The starting design is a 125-residue nanobody, and its target is an Ada DNA repair metal-binding domain-containing protein.

Target sequence: MFNHLTAPTPPDFALRVLHRAGIPADRYDTYVSLPTAAGPLLVATGHGSVTAAVLRRGTPSLDAFETGHRDRTGRSAIRAVRPGIPGLTTAVRTGRARHLPVRLDTVSAVQADILTAVRAVPPGQLRPVGWILSETHRSGISGDDVRAALLHNPASVLIPTHRVTDDLGVPLDTECPGDAAELLRRDEGIDTAEALTLARDGTRFIGSDTTRIFCLPTCAHARRITGPHRVPFGDPADARTAGYRPCKVCRPIAA

Starting nanobody: EVQLVESGGGLVQPGGSLRLSCAASGFTFSDSIMAWFRQAPGKEREGVSGISISTGRTYYADSVKGRFTISSDNAKNTVYLQMNSLRPEDTAVYYCARFEIELEGGRYSLKHIYWGKGTLVTVSS

The predicted pose of the binder on its target:
């Protein structure tokens, strides 16, 4: 066991040795460290897909990350200079990672479907558990299944569990360590204090009295509604009785 | 319980020679790629030399080619690094490493890299 040697494996030499020894590149993963608002993210790739993403602050060392990766996936991870798939650096920087190939074979099929729905939440926006359930398109699951899946996310940041809330709009616990989820939300322009105020007031939706459309509060359309024209709703039935229709972009209620 | 124990480090003058040894135990030696890495103060660990035990193929960083020679004694499960024409920039802690190679489904794969505790080499007047 490598116990006190904290320096990582130098990237170019180990890869060159493996290549010259005839070890195919598809027999191991590589990983890089990429910056985020919550500190460095260690992102592993193999066979053209992301196989893990772990915030550095959530692991005691690079050696611990590598050991944990092998234990979870059955594959060794070697530090590399360059990302192993195209678009990875941009996706981490922008928070727009929905179309990256991500392997979810180390979680249950139910959790994989739920986490896939979570990937649909845009940067800068929040979605409640009920929205995630609807987007999962799977019968027989509950909000408790969503909450469990948020804690078993193998690809932190890339699967944006920090954008998921309870049905009142309060952010849920995730796999993110410490205050990492809040740092990620803040970087994306999500106002958590406003979200908590809306939840305290019972406001789940924001309508426009000029368009008669109601949205989730963080929807881009809702953000453009000027103060005099913003109409809070707690119950979608009240919005519909008042002649409002649901936004087709954020789809604030199940179809 | 893989164990890699380096020895042979010490103080040497520029132009001198040292021979490092790495005694290995706790694994099948013939299935390994063995390597030497080094880390100078304030720098990242860098690869120096490697050897595939099964094929005898050797690898060298450009900075040490022609000066350093890696070899193995497979009967003793030991890897050596002969360092000649030493320079002050060779000063570092030298680490033995084992690349664990496994045949899985007819193809070789890397399972893990194990590290020794290191041995200090100082090249100074």
């Amino acid at each position: 066991m490598f116990n006190h040697l904290t320096a990582p494996t130098p990237p170019d030499f180990a890869l060159r040795v493996l290549h010259r020894a005839g070890i195919p590149a598809d027999r191991y993963d590589t990983y890089v460290s990429l910056p985020t608002a919550a500190g460095p993210l260690l992102v592993a790739t193999g066979h053209g897909s992301v196989t893990a993403a772990v915030l550095r602050r959530g692991t005691p060392s690079l050696d611990a990350f590598e050991t944990g990766h092998r234990d979870r996936t059955g594959r060794s991870a070697i530090r590399a200079v360059r990302p192993g798939i195209p678009g990875l650096t941009t996706a981490v920087r922008t928070g727009r990672a929905r179309h990256l190939p991500v392997r979810l074979d180390t979680v249950s099929a139910v959790q994989a479907d739920i986490l896939t729905a979570v990937r649909a939440v845009p940067p800068g926006q929040l979605r409640p558990v009920g929205w995630i359930l609807s987007e999962t398109h799977r019968s027989g699951i509950s909000g408790d299944d969503v909450r469990a899946a948020l804690l078993h996310n193998p690809a932190s940041v890339l699967i944006p569990t920090h954008r998921v809330t309870d049905d009142l709009g309060v952010p849920l616990d995730t796999e993110c360590p410490g205050d990492a989820a809040e740092l990620l939300r803040r970087d994306e322009g999500i106002d958590t204090a406003e979200a908590l105020t809306l939840a305290r007031d019972g406001t789940r939706f924001i309508g426009s009295d000029t368009t008669r459309i109601f949205c989730l509060p963080t929807c881009a359309h809702a953000r453009r509604i000027t103060g005099p024209h913003r109409v809070p709703f707690g119950d979608p039935a009240d919005a519909r009785t008042a002649g409002y229709r649901p936004c087709k972009v954020c789809r604030p209620i199940a179809a | 319980e893989v164990q890699l124990v380096e020895s042979g480090g010490g103080l040497v003058q520029p132009g001198g020679s040292l021979r490092l040894s790495c005694a290995a135990s706790g694994f099948t030696f013939s299935d390994s790629i063995m390597a030497w890495f080094r880390q100078a103060p304030g720098k990242e660990r860098e690869g120096v030399s490697g050897i595939s035990i099964s094929t005898g193929r050797t690898y060298y960083a450009d900075s040490v080619k022609g000066r350093f020679t890696i070899s193995s004694d497979n009967a003793k499960n030991t890897v050596y690094l002969q360092m000649n024409s030493l320079r002050p920039e060779d000063t570092a802690v030298y680490y033995c490493a084992r690349f664990e190679i496994e045949l899985e489904g007819g193809r070789y794969s890397l399972k893990h890299i194990y590290w020794g505790k290191g041995t200090l080499v100082t090249v100074s007047s």

Residues are numbered sequentially along each chain, not by an antibody scheme. Every structure and binding effect described here is a computational prediction, not a measurement.

The nanobody sits against a target helix running through Phe13 to Ala21, with binder Ile33 and Tyr59 on target Val17, and binder Phe99 on target Ala14 and Leu18. The rest of CDR3 reaches the target's Ile23 loop, its charged Asp26 and Arg27, and a strand carrying Ser76 and Ile78. Each step edits the running best, initially this design.

## Step 1: Tyr108Arg

Tyr108, in CDR3, only grazes the target's Ile23, Pro24 and Arg27. The Tyr108Arg variant is predicted to perform far better than the starting design and becomes the running best.

Arg108 packs against target Ile23 and hydrogen-bonds to the backbone of Ala21. Arginine probably suits this spot because its long stem can lie along a hydrophobic side chain while its tip donates a hydrogen bond to a backbone carbonyl.

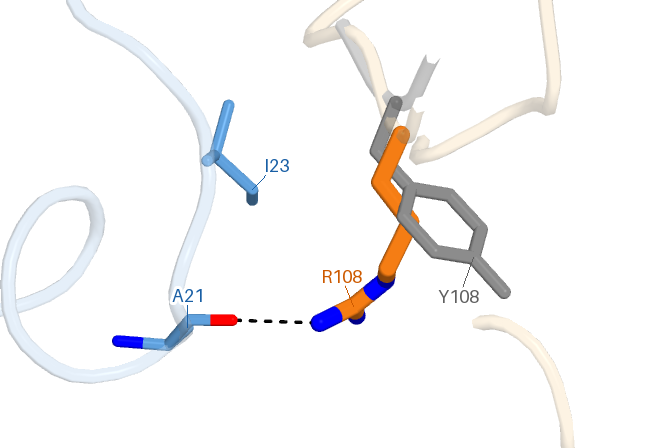
Tyr108Arg beside target Ala21 and Ile23, with the old side chain gray, the new one orange and target residues blue. Dashes in these pictures mark polar contacts in a single prediction; a bond that most other predictions lack is treated as absent in the text.

## Step 2: Tyr59Phe and Arg108Phe

Tyr59, in CDR2, rests on the target's Phe13, Val17 and Arg20, while Arg108 holds its Ala21 and Ile23. With phenylalanine at both positions, the binder is predicted to underperform the running best badly, and the edits are dropped.

No reliable binding pose emerges. Phenylalanine cannot supply Arg108's side-chain hydrogen bond, a plausible cost, but losing Tyr59's hydroxyl may also matter.

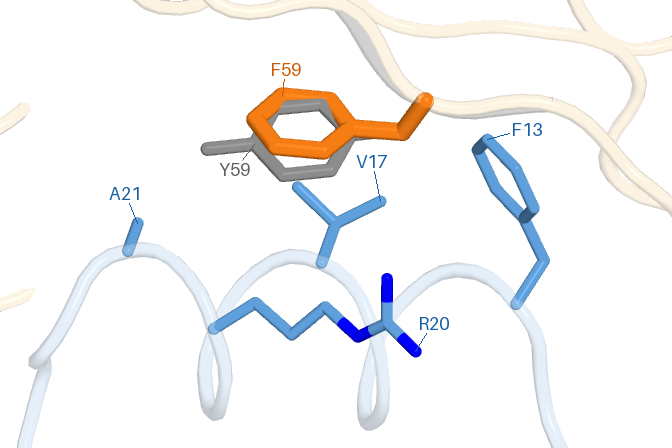
Tyr59Phe laid onto the earlier design's pose, with target Phe13, Val17, Arg20 and Ala21.

## Step 3: Arg108Ala and His112Asn

Arg108 contacts target Ala21 and Ile23. His112, also in CDR3, packs and hydrogen-bonds with target Arg70 and makes a backbone hydrogen bond to Ser76. The variant loses heavily on predicted affinity, so the running best stands.

Ala108 hardly reaches the target, and Asn112 keeps only the packing on target Arg70. Lost hydrogen bonds probably contribute, though the blame cannot be divided.

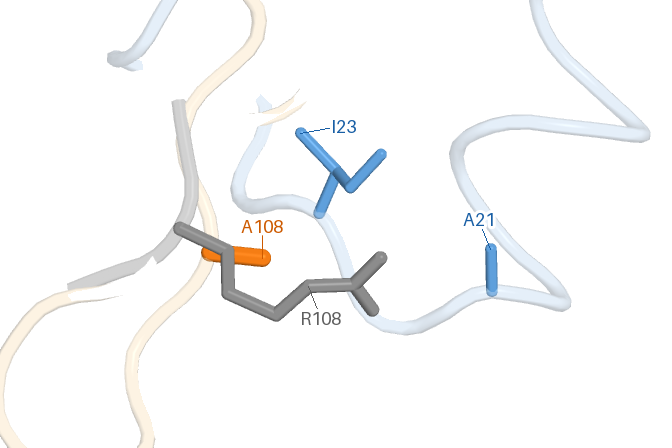
Arg108Ala beside target Ala21 and Ile23.

## Step 4: Ile33Leu, Gly50Arg and Arg57His

Ile33, in CDR1, lies on target Val17. In CDR2, Gly50 skims target Phe13, and Arg57 sits near the like-charged target Arg20. Predicted binding is greatly diminished by these edits, and none is kept.

The variant cannot be placed on the target with confidence. One suspect is Arg50, which adds bulk and positive charge near a helix already carrying arginines.

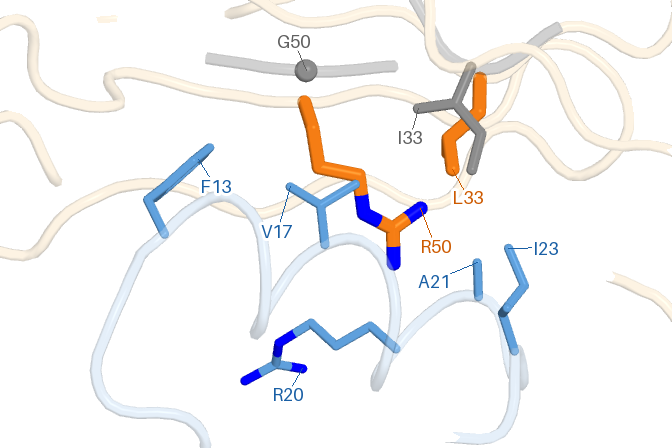
Gly50Arg and Ile33Leu with target Phe13, Val17, Arg20, Ala21 and Ile23.

## Step 5: Ile33Val, Gly50Arg and Ile113Leu

Ile33 touches target Val17, Gly50 is at the fringe of target Phe13, and CDR3's Ile113 packs against target Ile78. The computed change in binding is a decrease, and the running best stays.

Val33 and Leu113 keep their partners. Arg50 packs against target Phe13, Val17 and Arg20, but brings its charge close to Arg20, while binder Tyr59 loses Val17. Crowding and repulsion could explain this, although Gly50Arg is not tested alone.

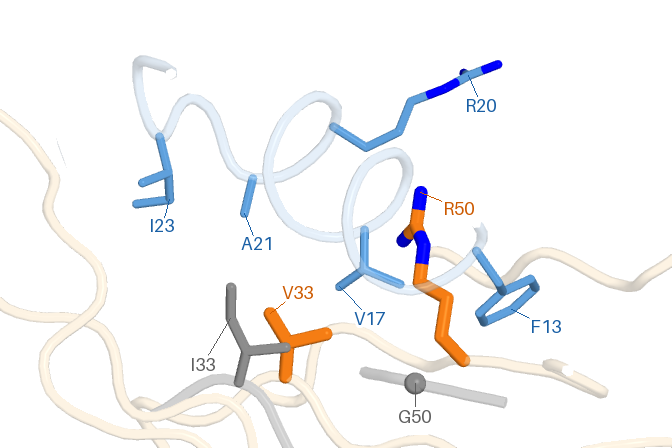
Gly50Arg and Ile33Val with target Phe13, Val17, Arg20, Ala21 and Ile23.

## Step 6: Ser109Val and Leu110Phe

In CDR3, Ser109 packs and hydrogen-bonds with target Arg27, and Leu110 nestles among target Leu18, Tyr28, Ser76 and Ile78. The variant is predicted to perform better than the running best, and both edits are carried forward.

Val109 gives up the hydrogen bond but stays against target Arg27, and Phe110 keeps leucine's neighbours. The ring may fill this largely hydrophobic pocket more completely, or valine may suit the arginine's stem.

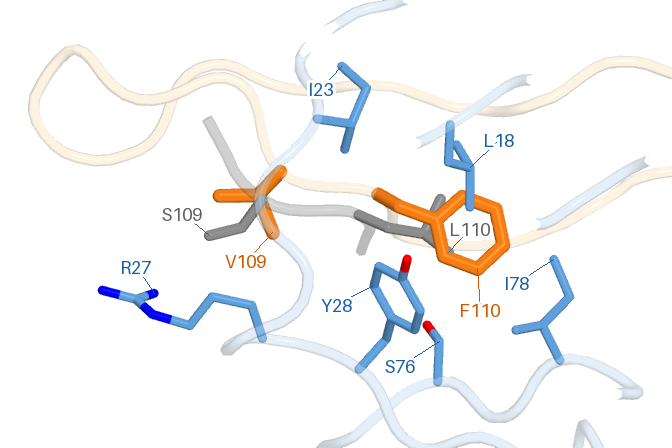
Leu110Phe and Ser109Val with target Leu18, Ile23, Arg27, Tyr28, Ser76 and Ile78.

## Step 7: Ile101Phe and Phe110Trp

Ile101, in CDR3, lies against target Ile23, and Phe110 occupies the pocket beside target Leu18 and Ile78. This binder is expected to fall far short of the running best and is set aside.

Phe101 adds target Leu18, and Trp110 retains the pocket and gains a backbone hydrogen bond to target Ser76. However, the pose shifts: binder Arg108 loses its bond to Ala21, and His112 leaves Arg70. The larger rings together may exceed the available room.

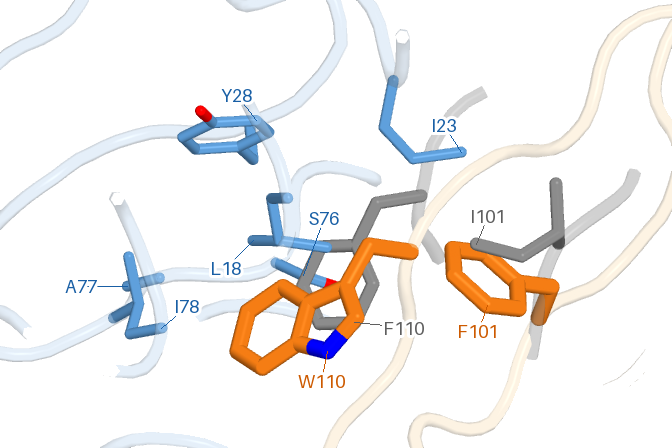
Phe110Trp and Ile101Phe with target Leu18, Ile23, Tyr28, Ser76, Ala77 and Ile78.

## Step 8: Asp31Glu and Ser52Gln

Neither Asp31 in CDR1 nor Ser52 in CDR2 has a lasting contact with the target. The variant roughly ties on predicted affinity, and the running best is unchanged.

Glu31 still makes no steady contact, and Gln52 merely brushes target Ala21. Both probably lie too far out to matter much.

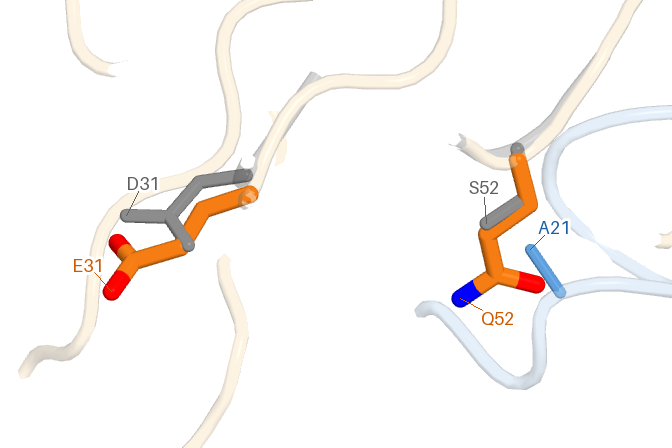
Ser52Gln and Asp31Glu, with target Ala21.

## Step 9: Arg107Lys, Lys111Leu and Ile113Ala

In CDR3, Arg107 packs on target Pro24 and forms a salt bridge with Asp26, close to the like-charged Arg27. Lys111 makes a backbone hydrogen bond to target Ser76, and Ile113 covers target Ile78. Modelled binding is sharply weakened, and the edits are discarded.

No dependable pose is found. Alanine is probably too short to cover target Ile78, but the other edits may share responsibility.

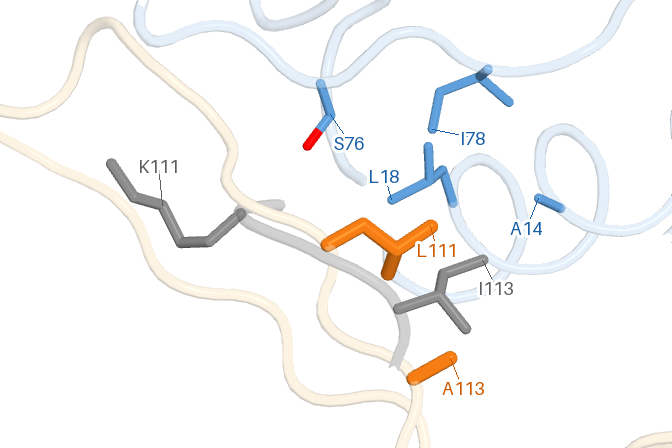
Lys111Leu and Ile113Ala with target Ala14, Leu18, Ser76 and Ile78.

## Step 10: Asp31Glu, Phe99Leu and Ile101Val

Asp31 has no steady partner, CDR3's Phe99 spans target Ala14, Val17 and Leu18, and Ile101 meets target Ile23. The predicted result is a large decrease in binding, leaving the running best in place.

Glu31 stays clear, and Leu99 and Val101 keep their partners. Yet the binder moves, breaking Arg108's bond to target Ala21 and Glu104's salt bridge with target Arg27. Since Glu31 was tolerated in step 8, the smaller hydrophobic side chains are the likelier cause.

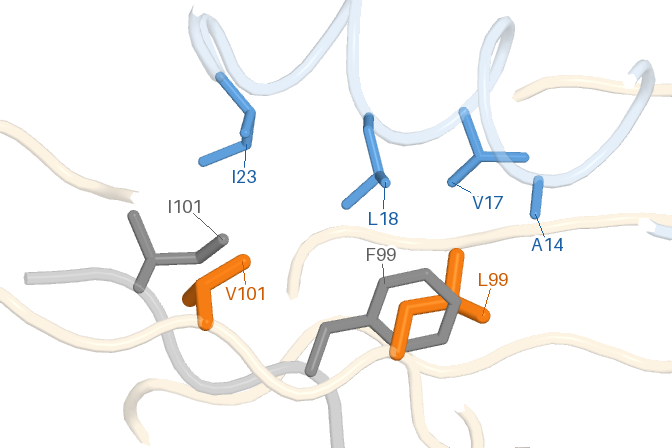
Phe99Leu and Ile101Val with target Ala14, Val17, Leu18 and Ile23.

## Step 11: Ser32Ala, Tyr59Leu and His112Arg

Ser32, in CDR1, makes no steady contact. Tyr59 lies on target Phe13, Val17 and Arg20, and His112 packs and hydrogen-bonds with target Arg70. The variant is predicted to perform better than the running best and replaces it, keeping all three edits.

Leu59 packs against target Phe13, Arg16 and Val17, while Ala32 stays off the interface and Arg112 scarcely touches target Arg70. Binder Ile33 gains Ala21, Phe37 gains Ala14, and Thr58 makes a backbone hydrogen bond to Arg20. A closer fit along the helix may outweigh lost salt bridges to target Asp26 and Arg27, but no single edit can take the credit.

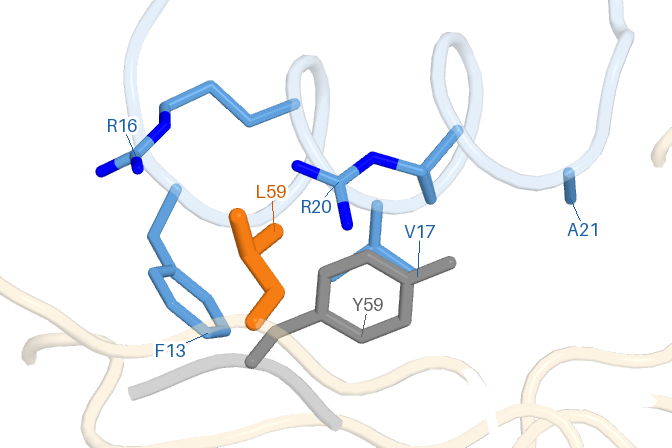
Tyr59Leu with target Phe13, Arg16, Val17, Arg20 and Ala21.

## Step 12: Leu59Tyr, Ile101Val and Ile113Phe

Leu59 sits on target Phe13, Arg16 and Val17, Ile101 on target Ile23, and Ile113 on target Ile78. The edited binder is predicted to underperform the running best by a wide margin and is not kept.

Tyr59 adds packing on target Arg20 and a hydrogen bond to Arg16, and Val101 keeps Ile23. Phe113, however, leaves target Ile78 for Ala14, which binder Phe37 loses. That exchange may cost more than tyrosine's contacts supply.

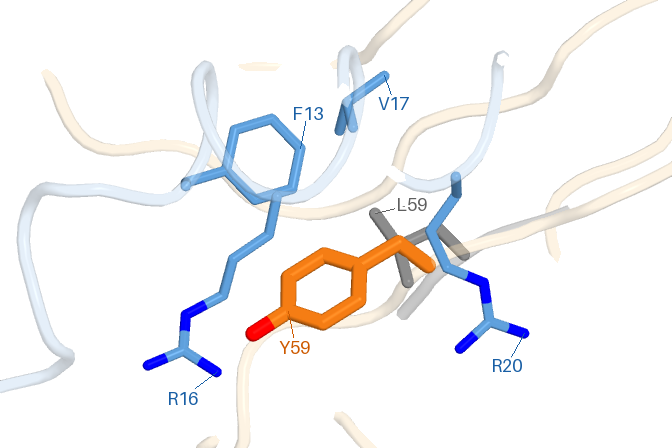
Leu59Tyr with target Phe13, Arg16, Val17 and Arg20.

## Step 13: Ile113Phe

Ile113, packed against target Ile78, is now edited alone. The variant loses heavily on computed affinity, and isoleucine stays.

Phe113 abandons target Ile78 and only grazes Ala14 and Glu66, while binder Phe37 again loses Ala14. The rigid ring apparently does not fit where the branched side chain does. This edit alone could account for step 12.

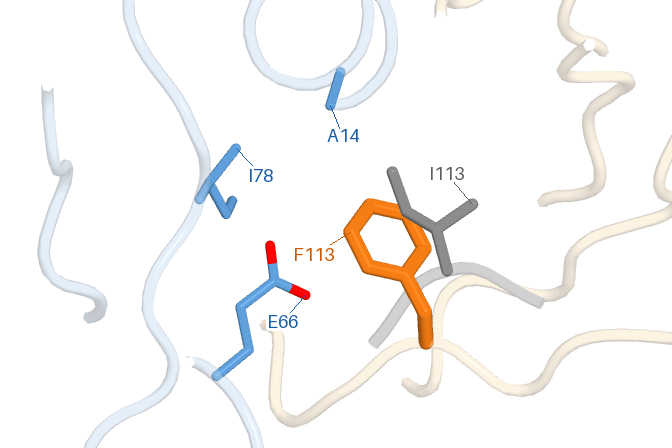
Ile113Phe with target Ala14, Glu66 and Ile78.

## Step 14: Asp31Glu and Ile113Phe

Asp31 has no regular target contact, and Ile113 rests on target Ile78. Predicted binding is much reduced, so the running best holds.

Glu31 finds no partner, and Phe113 again misses target Ile78. The ring is the likely cause, as in step 13.

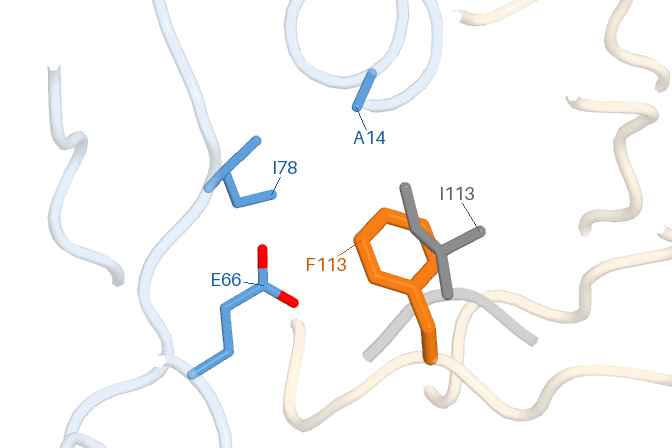
Ile113Phe in the Asp31Glu variant, with target Ala14, Glu66 and Ile78.

## Step 15: Thr28Ile and Ile113Phe

Thr28, in CDR1, lacks a steady contact, while Ile113 meets target Ile78. Computed binding shows a large decrease, and neither edit is kept.

Binder Ile28 stays off the target, and Phe113 only brushes target Ala14. New framework salt bridges, from Glu44 to target Arg56 and Arg45 to target Asp63, apparently cannot replace the lost packing.

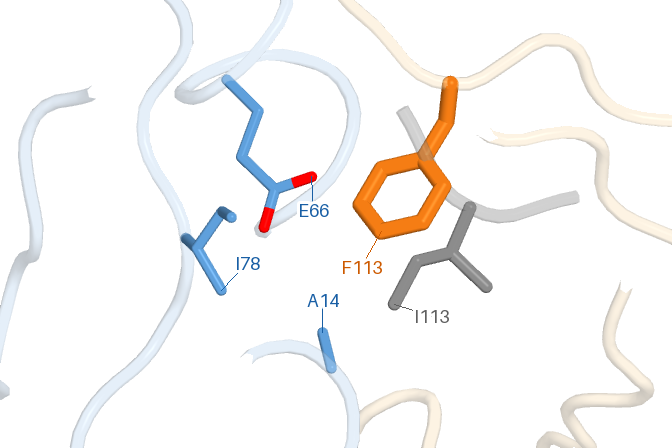
Ile113Phe in the Thr28Ile variant, with target Ala14, Glu66 and Ile78.

## What the target wants

The overall best is the step 11 design, carrying Ser32Ala, Tyr59Leu, Tyr108Arg, Ser109Val, Leu110Phe and His112Arg. It is predicted to bind far better than the start, with a confidently modelled interface.

Final nanobody: EVQLVESGGGLVQPGGSLRLSCAASGFTFSDAIMAWFRQAPGKEREGVSGISISTGRTLYADSVKGRFTISSDNAKNTVYLQMNSLRPEDTAVYYCARFEIELEGGRRVFKRIYWGKGTLVTVSS

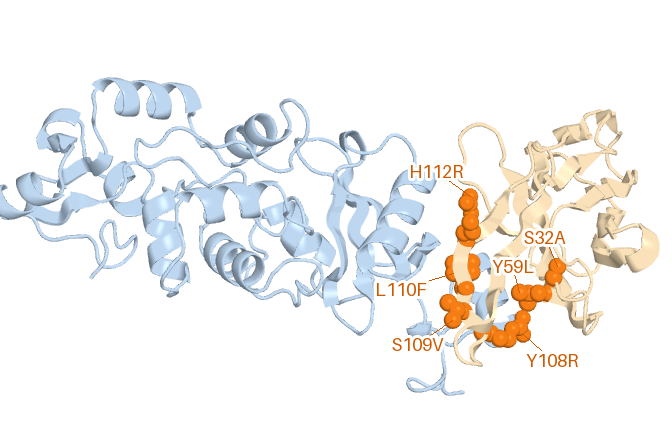
The final complex, with the target pale blue, the binder pale orange and side chains that differ from the start as orange spheres.

The predictions favor a close hydrophobic fit along the target helix from binder Ile33, Phe37, Leu59 and Phe99, with Ile101 on target Ile23. They favor phenylalanine at binder position 110, between target Leu18 and Ile78, and backbone hydrogen bonds from CDR3 to target Ser76. Single edits give the clearest lessons: arginine at 108 to reach the target's Ala21 backbone, and isoleucine rather than phenylalanine at 113 to cover target Ile78.

On weaker evidence from combined edits, the predictions disfavor arginine at binder position 50, enlarging 101 and 110 together, and shrinking 99 and 101 together. Extra contacts help little if they come at the expense of this fit.